Substitutions in an antibody Fv directed at a bacterial phosphotyrosine protein phosphatase

The target was a bacterial phosphotyrosine protein phosphatase, with this sequence: MFVCSHNRARSPTAAWVFAQLPDTETKSAGLSEYAVNRLTPELIAWAEVVFVMERAQKSKLIKLFGTMAAGKRIVVLGVRDEYECMDPGLISLLEAKSAPWRPPPRTA

The starting Fv, numbered sequentially along its heavy (H:) and light (L:) chains, was: VH: QVQLQQSGPGLVKPSQTLSLTCTVAGGSVSSRNYYWSWIRQPAGKGLEWIGRILNPGSTNYNPSLKSRVTISVDTSKNQFSLRLSSVTAEDTAVYYCARSFALKGRPPNGMDVWGKGTTVTVSS VL: AIRMTQSPSSLSASVGDRVTITCQASQDVFMPLNWYQQKPGKAPKLLIYVAKNLQTGVPSRFSGSGFGTDFTFTISSLQPEDIATYYCQQVFSLPLTFGQGTKLEIK

Predicted structure:
């Protein structure tokens, strides 16, 4: 599960990056009431891991969803709101920041 | 520059396995920079994505066909292949092979090279 | 699976007309959306990728726009060689899915 504020650039791009992995299902949402896909309790329940883009989003997520959020593994990627959706720079940054949570490339 | 050359039988009996091959000319099927895909189109109808492979062995299949479909690579012949088991008349279509980018740090570019298509008829 | 619905299913236009085709996704696909041209008896040809980017060698009269669920494909001045069926395709999530197609004819 990938979460940013408005679900227009960072979280959709991150969801796409992870969706390229085999047997991996990804969803994205936003914390704003104006988000393209607003985060819901059902989406939090569905997720094995919740990735947020900034530390403030982790705090807001926990404030809004209480104990449901507190029981989830929430990872902060540290990606600022400086990119358009699917920007090559954003894709590269998300690939680098998310690498610890992705399987390594297959060996030659 | 890169061309995809399709081969395989045009007529298949019901319950048999459809087997199609796509030969990569002017490039390498082993390149980790590309997905190698199969798409089909029933006569006068739209396009259906069957699946793709990134060599070695990373595959994605359309769930509607997953139990019946296998996509594989033969690096010695520079080919990738489609097997579709237990065919029916509903599998009658033109079958295309295509490639698309799998390159890190690049947006998805769509299917930029296509084979010419193979008309497959499933009939008793 | 994300359903892609194109409008209109068919249209006729005159040479020089501005042609607009729309594509609507059943779920958010954001930007990974492609447009293809298919002439009778031929394989599809990629025209546009990531909603708005022109594939190399594609004439500038072709353009795309949109974000989220609603996408537009435009031919600014229709040419005789543009007779074809046009397909959108989402590549945001698996399975990859195409629109049902829009058949374009010239009056």
């Amino acid at each position: 599960m990938f979460v940013c504020s408005h679900n227009r650039a960072r979280s959709p791009t991150a969801a796409w990056v992870f969706a390229q992995l085999p047997d991996t299902e990804t969803k994205s949402a936003g914390l704003s009431e104006y988000a393209v896909n607003r985060l819901t309790p059902e989406l939090i329940a569905w997720a094995e891991v919740v990735f947020v883009m900034e530390r403030a989003q982790k705090s807001k997520l926990i404030k809004l969803f209480g104990t449901m959020a507190a029981g989830k593994r929430i990872v902060v990627l540290g990606v600022r709101d400086e990119y358009e959706c699917m920007d090559p720079g954003l894709i590269s940054l998300l690939e680098a920041k998310s690498a610890p949570w992705r399987p390594p490339p297959r060996t030659a | 520059q890169v061309q995809l050359q399709q081969s395989g039988p045009g007529l298949v009996k019901p319950s048999q396995t459809l087997s199609l091959t796509c030969t990569v000319a002017g490039g390498s099927v082993s390149s980790r920079n590309y997905y190698w895909s199969w798409i089909r189109q029933p006569a006068g109808k739209g396009l259906e994505w069957i699946g793709r492979i990134l060599n070695p062995g990373s595959t994605n299949y359309n769930p509607s066909l997953k139990s019946r479909v296998t996509i594989s690579v033969d690096t010695s012949k520079n080919q990738f292949s489609l097997r579709l088991s237990s065919v029916t008349a509903e599998d009658t279509a033109v079958y295309y092979c295509a490639r698309s980018f799998a390159l890190k740090g690049r947006p998805p570019n769509g299917m930029d090279v296509w084979g010419k298509g193979t008309t497959v008829t499933v009939s008793s | 699976a994300i359903r892609m619905t194109q409008s209109p299913s068919s249209l006729s236009a005159s040479v020089g007309d501005r042609v607009t085709i729309t594509c609507q996704a059943s779920q958010d696909v954001f930007m990974p959306l492609n447009w293809y041209q298919q002439k009778p008896g031929k394989a599809p040809k990629l025209l546009i990728y990531v909603a708005k980017n022109l594939q190399t060698g594609v004439p500038s009269r072709f353009s795309g726009s949109g974000f989220g669920t609603d996408f537009t494909f435009t031919i600014s001045s229709l040419q005789p060689e543009d007779i074809a069926t046009y397909y959108c395709q989402q590549v945001f999530s698996l399975p990859l899915t195409f629109g049902q197609g829009t058949k374009l004819e010239i009056k």

Every structure and effect reported here came from computational prediction, and none was measured.

Candidate 1 carried L:F92W in CDR-L3, where the original phenylalanine lay against target W16. Against the parent, which was then the starting design, L:F92W was predicted to make a poorer binder. The variant could not be placed reliably on the target, so its contacts were unknown. Tryptophan is also aromatic, but its larger ring may not have fitted the space beside W16. The parent was kept.

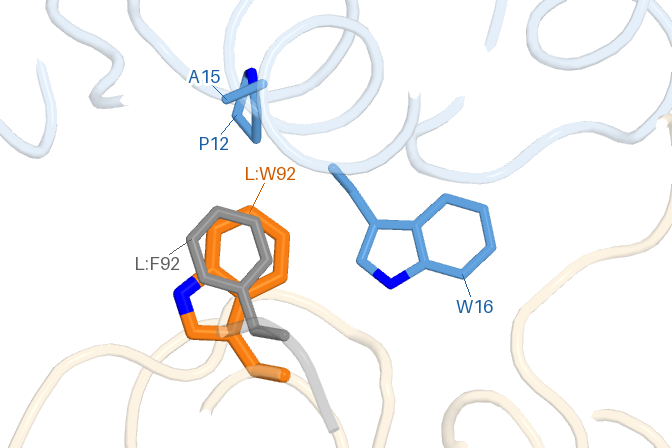
L:F92W near target P12, A15 and W16, with the old side chain in gray, the new one in orange and target residues in blue. Each close-up shows one of several predicted models, with close polar atoms joined by dashes; the discussion ignores those that don't recur across predictions.

Candidate 2 combined H:R52G/H:G105A/H:P108G. In CDR-H2, H:R52 had hydrogen-bonded to target Q20. In CDR-H3, the backbone of H:G105 had bonded to target E95, and H:P108 had rested on target W16 and M86. Modelled in complex with the target, the variant was seemingly a weaker binder and was dropped. No dependable pose emerged. Losing a hydrogen-bond donor, restricting a glycine and loosening a proline could each have been costly, but their effects could not be separated.

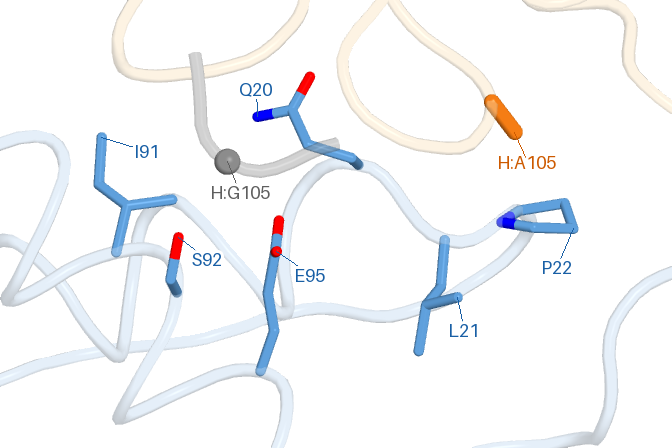
H:G105A, with the variant laid onto the parent's pose, near target I91, S92 and E95.

Candidate 3 introduced H:N60D in CDR-H2, replacing an asparagine that only grazed target P22. The predicted effect on binding was neutral, and the parent stayed. The aspartate found no lasting partner. Elsewhere, L:F67 gained contact with target V36 and L:F92 with target A15, without evident benefit. Position H:60 probably lay too near the rim for the added charge to matter.

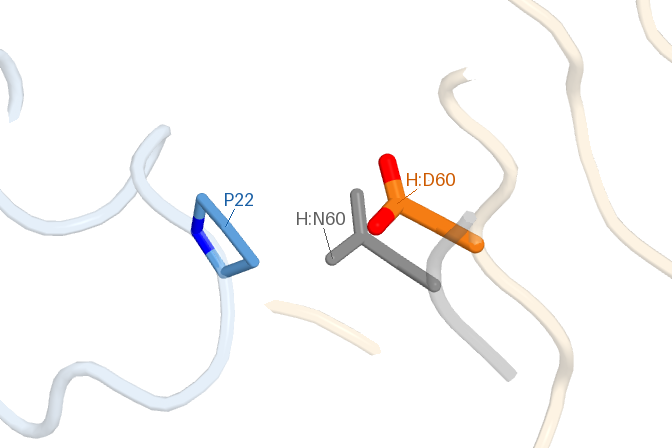
H:N60D beside target P22.

Candidate 4 paired H:S58A/L:F30W. H:S58 in CDR-H2 had brushed target P22 and R106, while L:F30 in CDR-L1 had sat against target N7, P12 and V36. Predicted binding improved, and this design became the parent. The alanine made no stable contact, whereas the tryptophan kept all three of the phenylalanine's partners and added target N37. L:F92 also gained contact with target A15 and a backbone hydrogen bond to target Q20. A broader ring covering more of this patch was the likeliest explanation, although neither substitution was tested alone.

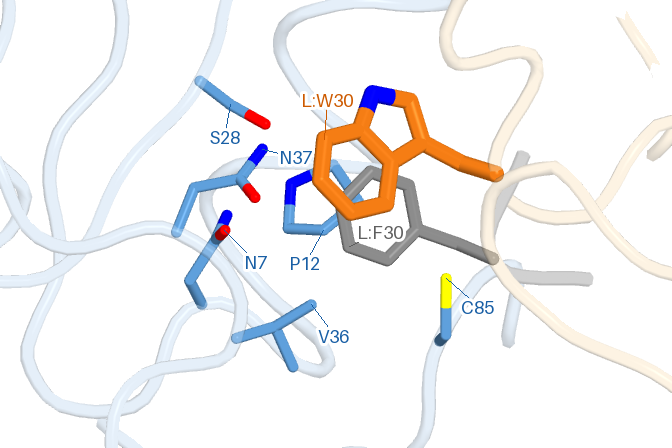
L:F30W among target N7, P12, V36 and N37.

Candidate 5 carried H:A58T/L:W30Y/L:M31Q. H:A58 had no regular partner, L:W30 covered target N7, P12, V36 and N37, and its neighbor L:M31 touched target C85 and M86. Against the parent, the trio was predicted to make a much poorer binder, and it was discarded. The model gave no trustworthy arrangement of the complex. Both CDR-L1 substitutions put more polar groups where hydrophobic surface had met the target, a plausible cause, though the threonine could not be excluded.

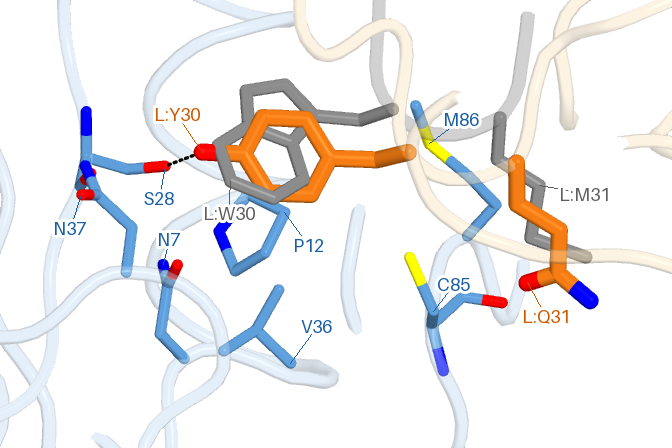
L:W30Y/L:M31Q near target N7, P12, V36, N37, C85 and M86.

Candidate 6 made the single substitution L:W30N, replacing the ring that lay across target N7, P12, V36 and N37. The modelled variant was seemingly a far weaker binder, so the tryptophan stayed. Its position on the target was unresolved. Asparagine can form hydrogen bonds, but it offers little surface to a proline or a valine. Because nothing else changed, this result suggested that the patch needed a large, mostly nonpolar side chain.

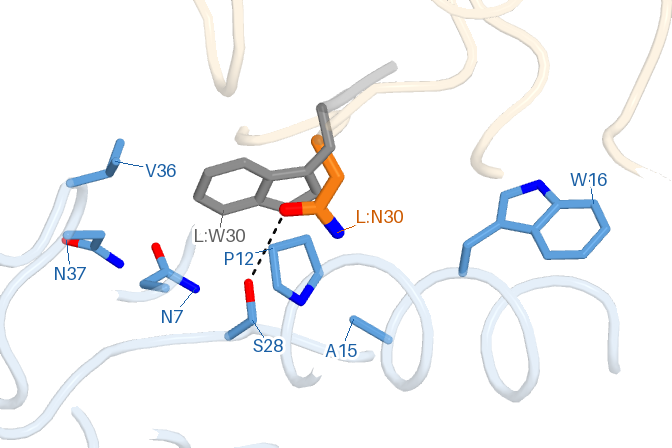
L:W30N near target N7, P12, V36 and N37.

Candidate 7 tested L:M31Y, at the methionine that met target C85 and M86. The predicted effect on binding was strongly detrimental, and the parent was retained. No credible pose was available to inspect. Methionine is slim and flexible enough to follow an uneven surface, which a rigid tyrosine ring may have been unable to do. Since glutamine had also appeared here in a losing design, the site seemed to want both flexibility and nonpolar character.

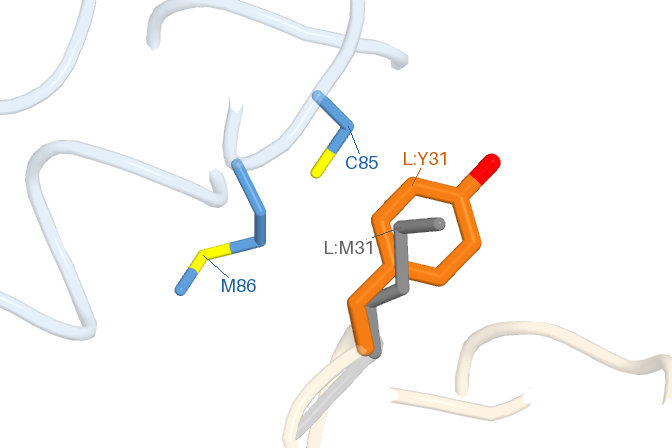
L:M31Y, with the variant laid onto the parent's pose, beside target C85 and M86.

Candidate 8 combined H:G105A/H:P107T/L:L94I. The H:G105 backbone had bonded to target E95, H:P107 had leaned on target I91, and L:L94 in CDR-L3 had lightly touched target Q20. Predicted binding deteriorated, and none of the three was kept. The docking was too uncertain to read. Glycine permits backbone angles that other residues resist, and proline fixes them, so replacing both may have reshaped CDR-H3. H:G105A had now appeared in two losing designs, but never alone.

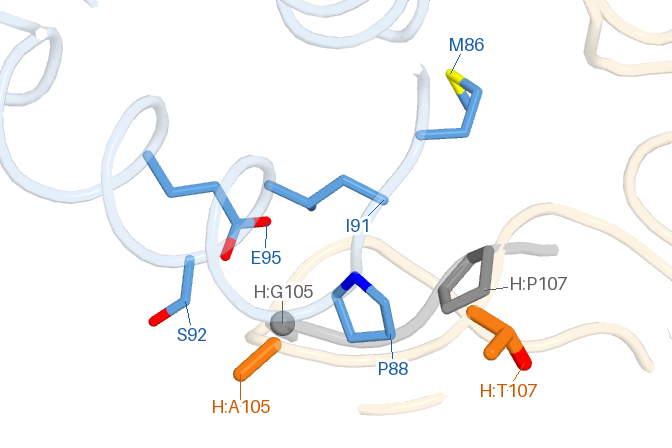
H:G105A/H:P107T near target P88, I91, S92 and E95.

Candidate 9 carried H:R52Q/H:G105V/L:P32Y. In this parent H:R52 made only marginal contact with target Q20, H:G105 held its backbone bond to target E95, and L:P32 in CDR-L1 nestled against target W16 and M86. Against the parent, the set was predicted to make a much poorer binder and was rejected. The complex did not settle into a reliable pose. A branched valine could have strained CDR-H3, and a tyrosine could have crowded the space that the compact proline had filled. Neither idea was tested separately.

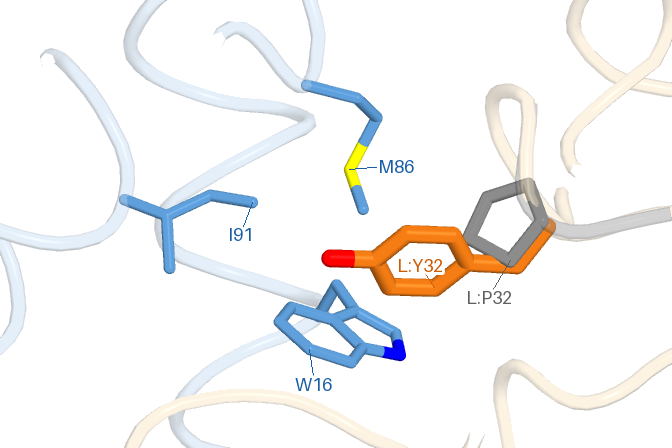
L:P32Y, with the variant laid onto the parent's pose, near target W16, M86 and I91.

Candidate 10 paired H:K104R/H:R106F in CDR-H3. The lysine had lain along target E95, and the arginine had skimmed target W16 and I91. In the model the variant was seemingly a weaker binder, and the parent stood. Its contacts could not be assigned with confidence. Arginine preserved the positive charge near E95, so that charge was not enough to sustain the pair. Two bulky groups flanking H:G105 may have been hard to accommodate against the target's helix.

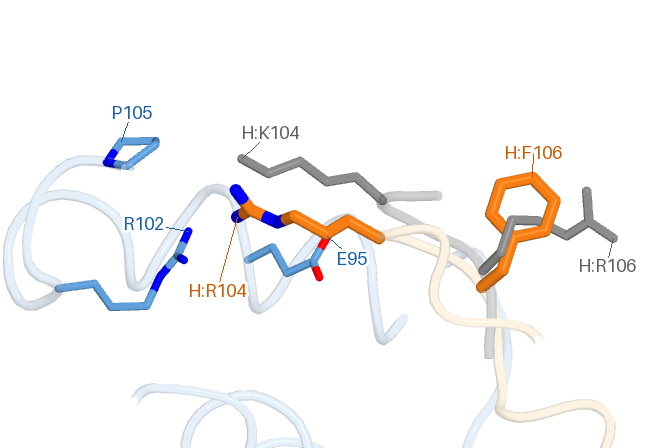
H:K104R/H:R106F near target E95, R102 and P105.

Candidate 11 carried H:Y35N/L:D28Q. H:Y35 in CDR-H1 had no consistent target contact, while L:D28 in CDR-L1 hydrogen-bonded to target N37. The predicted effect on binding was neutral, so the parent was unchanged. The asparagine remained unengaged, the glutamine lay against target V36, and the pose shifted. H:R52 bonded to target Q20, while H:R32 bonded to the backbone of target R106 and H:P56 touched that residue. Meanwhile H:P107 lost target I91, L:M31 lost target M86 and L:P32 lost target W16. The gains and losses apparently balanced.

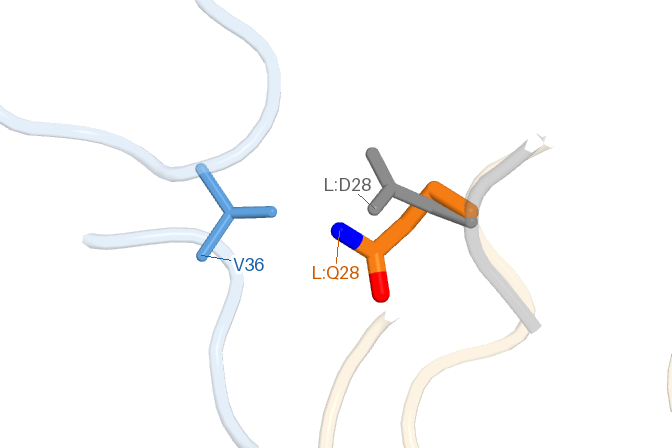
L:D28Q beside target V36, with the old binder laid onto the new pose.

Candidate 12 combined H:N60Q/H:P108S. H:N60 had no firm partner in this parent, and H:P108 rested on target W16. Predicted binding deteriorated sharply, and the pair was set aside. No convincing pose was obtained. Position H:60 had already tolerated aspartate, so suspicion fell mainly on the serine, which removed both a nonpolar ring and a constraint on the loop. That reading agreed with the earlier loss involving H:P108G, although it remained an inference.

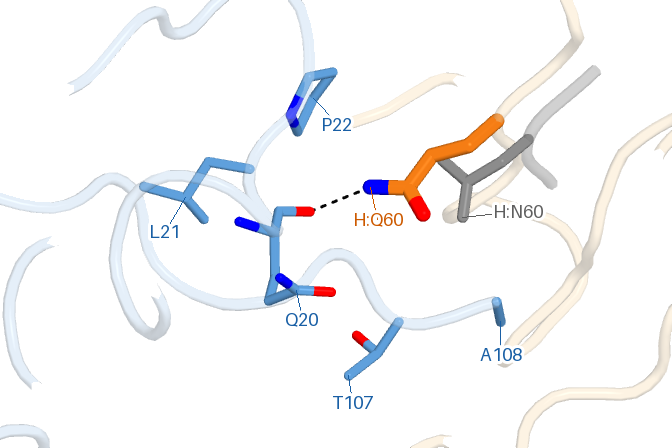
H:N60Q near target Q20, L21 and P22.

Candidate 13 carried H:K104T/H:R106G/L:S93G. H:K104 had lain along target E95, H:R106 had glanced off target W16 and I91, and L:S93 in CDR-L3 had just reached target A19. Against the parent, the trio was predicted to make a better binder, and it became the new parent. The threonine only brushed target I91, S92 and E95, and neither glycine made a stable contact. The pose shifted, however, so that H:Y35 hydrogen-bonded to target Q20 and H:L103 met target W16 and V17. Lost were the bond from H:G105 to target E95, the contact of H:P107 with target I91, and the bond from L:D28 to target N37. Smaller side chains may have let the binder reseat on the W16 helix, consistent with the poorer result for bulky residues at H:104 and H:106. No single substitution could be credited.

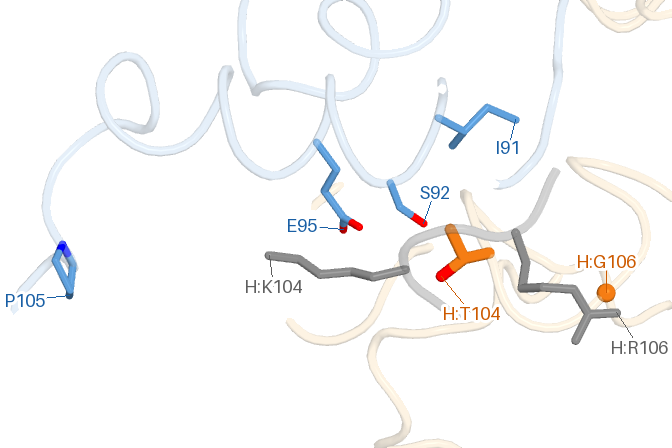
H:K104T/H:R106G near target I91, S92, E95 and P105.

Candidate 14 combined H:Y35Q/H:N109W/L:F92D. H:Y35 now bonded to target Q20, and both H:N109 in CDR-H3 and L:F92 lay against target W16. The modelled variant was seemingly a far weaker binder and was not pursued. Its placement was too doubtful to yield contacts. Around W16, the set added bulk at one position and exchanged an aromatic ring for a charge at another, while glutamine may not have reached Q20. Any of these could have contributed.

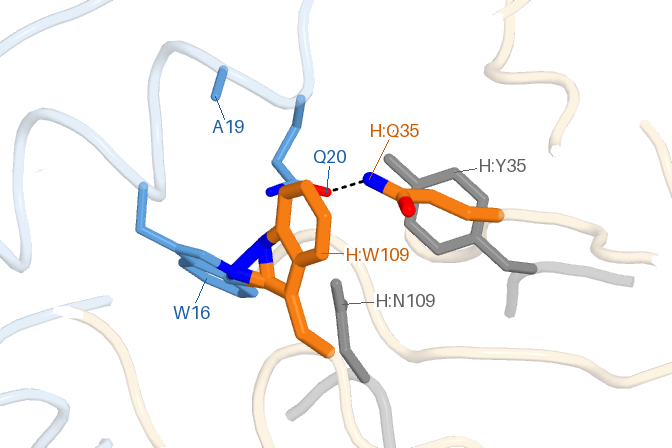
H:N109W/H:Y35Q near target W16, A19 and Q20.

Candidate 15 made the single substitution L:D28I. The aspartate, no longer bonded to target N37, had only a faint contact with target V36. The predicted effect on binding was favorable, and this design became the parent. The isoleucine settled against V36, and nearby L:W30 gained a hydrogen bond to target N7. A branched hydrocarbon probably suited the valine better than a carboxylate had. Glutamine had also reached V36 without a net gain, hinting that nonpolar character mattered, though that test involved another parent and a second substitution.

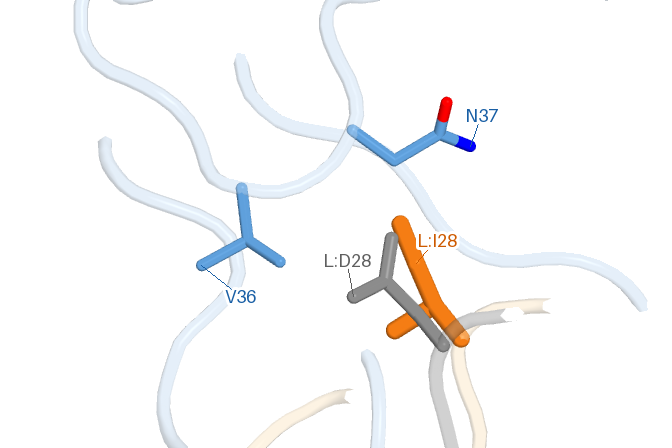
L:D28I beside target V36 and N37.

Candidate 16 introduced H:A58Y in CDR-H2, where the alanine had no persistent contact. Predicted binding held steady, and the parent was kept. The tyrosine hydrogen-bonded to the backbone of target Q20 and lay against target L21 and P22. These new contacts did not account for the flat result, a reminder that touching more of a target need not improve a design.

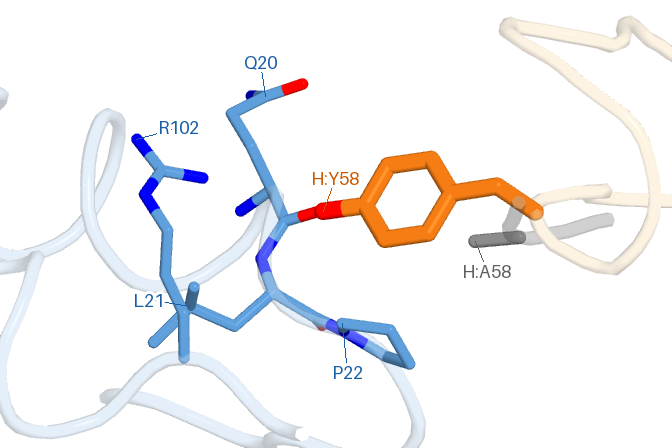
H:A58Y near target Q20, L21 and P22.

Candidate 17 carried H:Y35F/H:L103V/H:N109A. H:Y35 had bonded to target Q20, H:L103 had spanned target W16, Q20 and E95, and H:N109 had touched target W16. Against the parent, the set was predicted to make a much poorer binder and was rejected. The phenylalanine and alanine had no stable contacts, and in a shifted pose the valine met target P88 and I91. H:P107 moved onto target W16, V17 and Q20, but H:P108 lost target W16 and M86, and L:K52 lost its salt bridge to target E84. Removing a hydroxyl and shortening two side chains together seemed to have unseated the heavy chain.

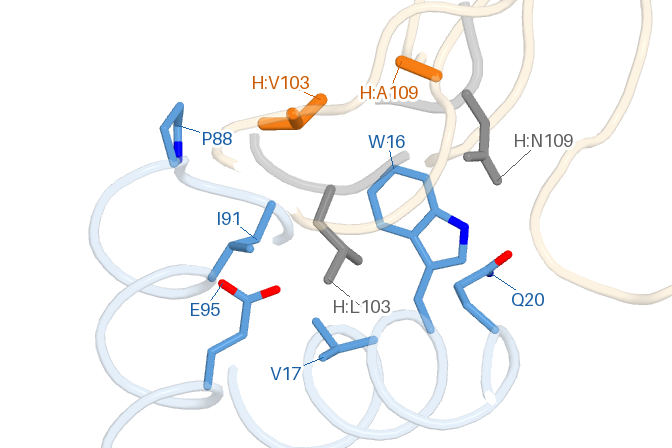
H:L103V/H:N109A near target W16, Q20, P88, I91 and E95.

The best design overall was candidate 15, carrying H:S58A/H:K104T/H:R106G/L:D28I/L:F30W/L:S93G. It was predicted to bind far better than the starting design, although its modelled interface was only moderately certain.

Its sequence was: VH: QVQLQQSGPGLVKPSQTLSLTCTVAGGSVSSRNYYWSWIRQPAGKGLEWIGRILNPGATNYNPSLKSRVTISVDTSKNQFSLRLSSVTAEDTAVYYCARSFALTGGPPNGMDVWGKGTTVTVSS VL: AIRMTQSPSSLSASVGDRVTITCQASQIVWMPLNWYQQKPGKAPKLLIYVAKNLQTGVPSRFSGSGFGTDFTFTISSLQPEDIATYYCQQVFGLPLTFGQGTKLEIK

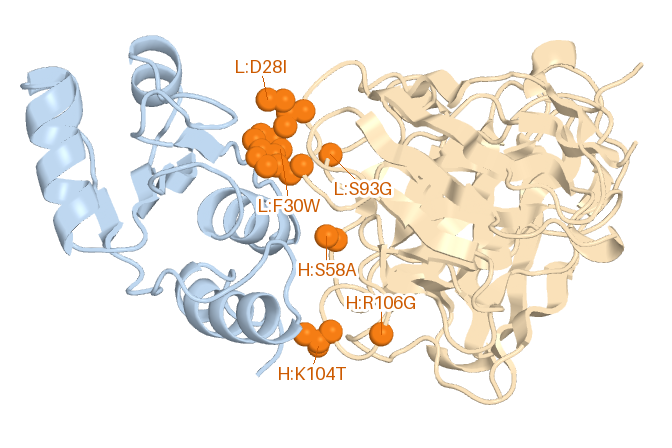
The whole final complex, with the target in pale blue, the binder in pale orange and the side chains that differ from the start as orange spheres.

For this target, the predictions favored close, largely nonpolar contact in three areas. At the patch formed by target N7, P12, V36 and N37, they favored tryptophan at L:30, which gave both a broad ring and hydrogen bonding to N7, and isoleucine at L:28 against V36. Along target C85 and M86, they favored the flexible L:M31, in a design that also placed L:P32 and L:V50 on M86, the framework residue L:F67 on target R8 and C85, and L:K52 in a salt bridge with target E84. Target W16 was surrounded by L:F92, H:L103, H:P108 and H:N109 and bonded to the backbone of L:V91, while H:Y35 and H:R52 supplied hydrogen bonds to target Q20. Small residues at H:104, H:106 and L:93 were favored as a group.

The clearest things to avoid, each predicted to weaken binding on its own, were asparagine at L:30, tyrosine at L:31 and tryptophan at L:92. On evidence from combined substitutions only, the predictions also argued against replacing H:G105 or H:P108, placing bulky residues at H:104 and H:106, and trimming the side chains that met W16 and Q20. At the rim, neither a charge at H:60 nor a larger ring at H:58 brought a predicted gain.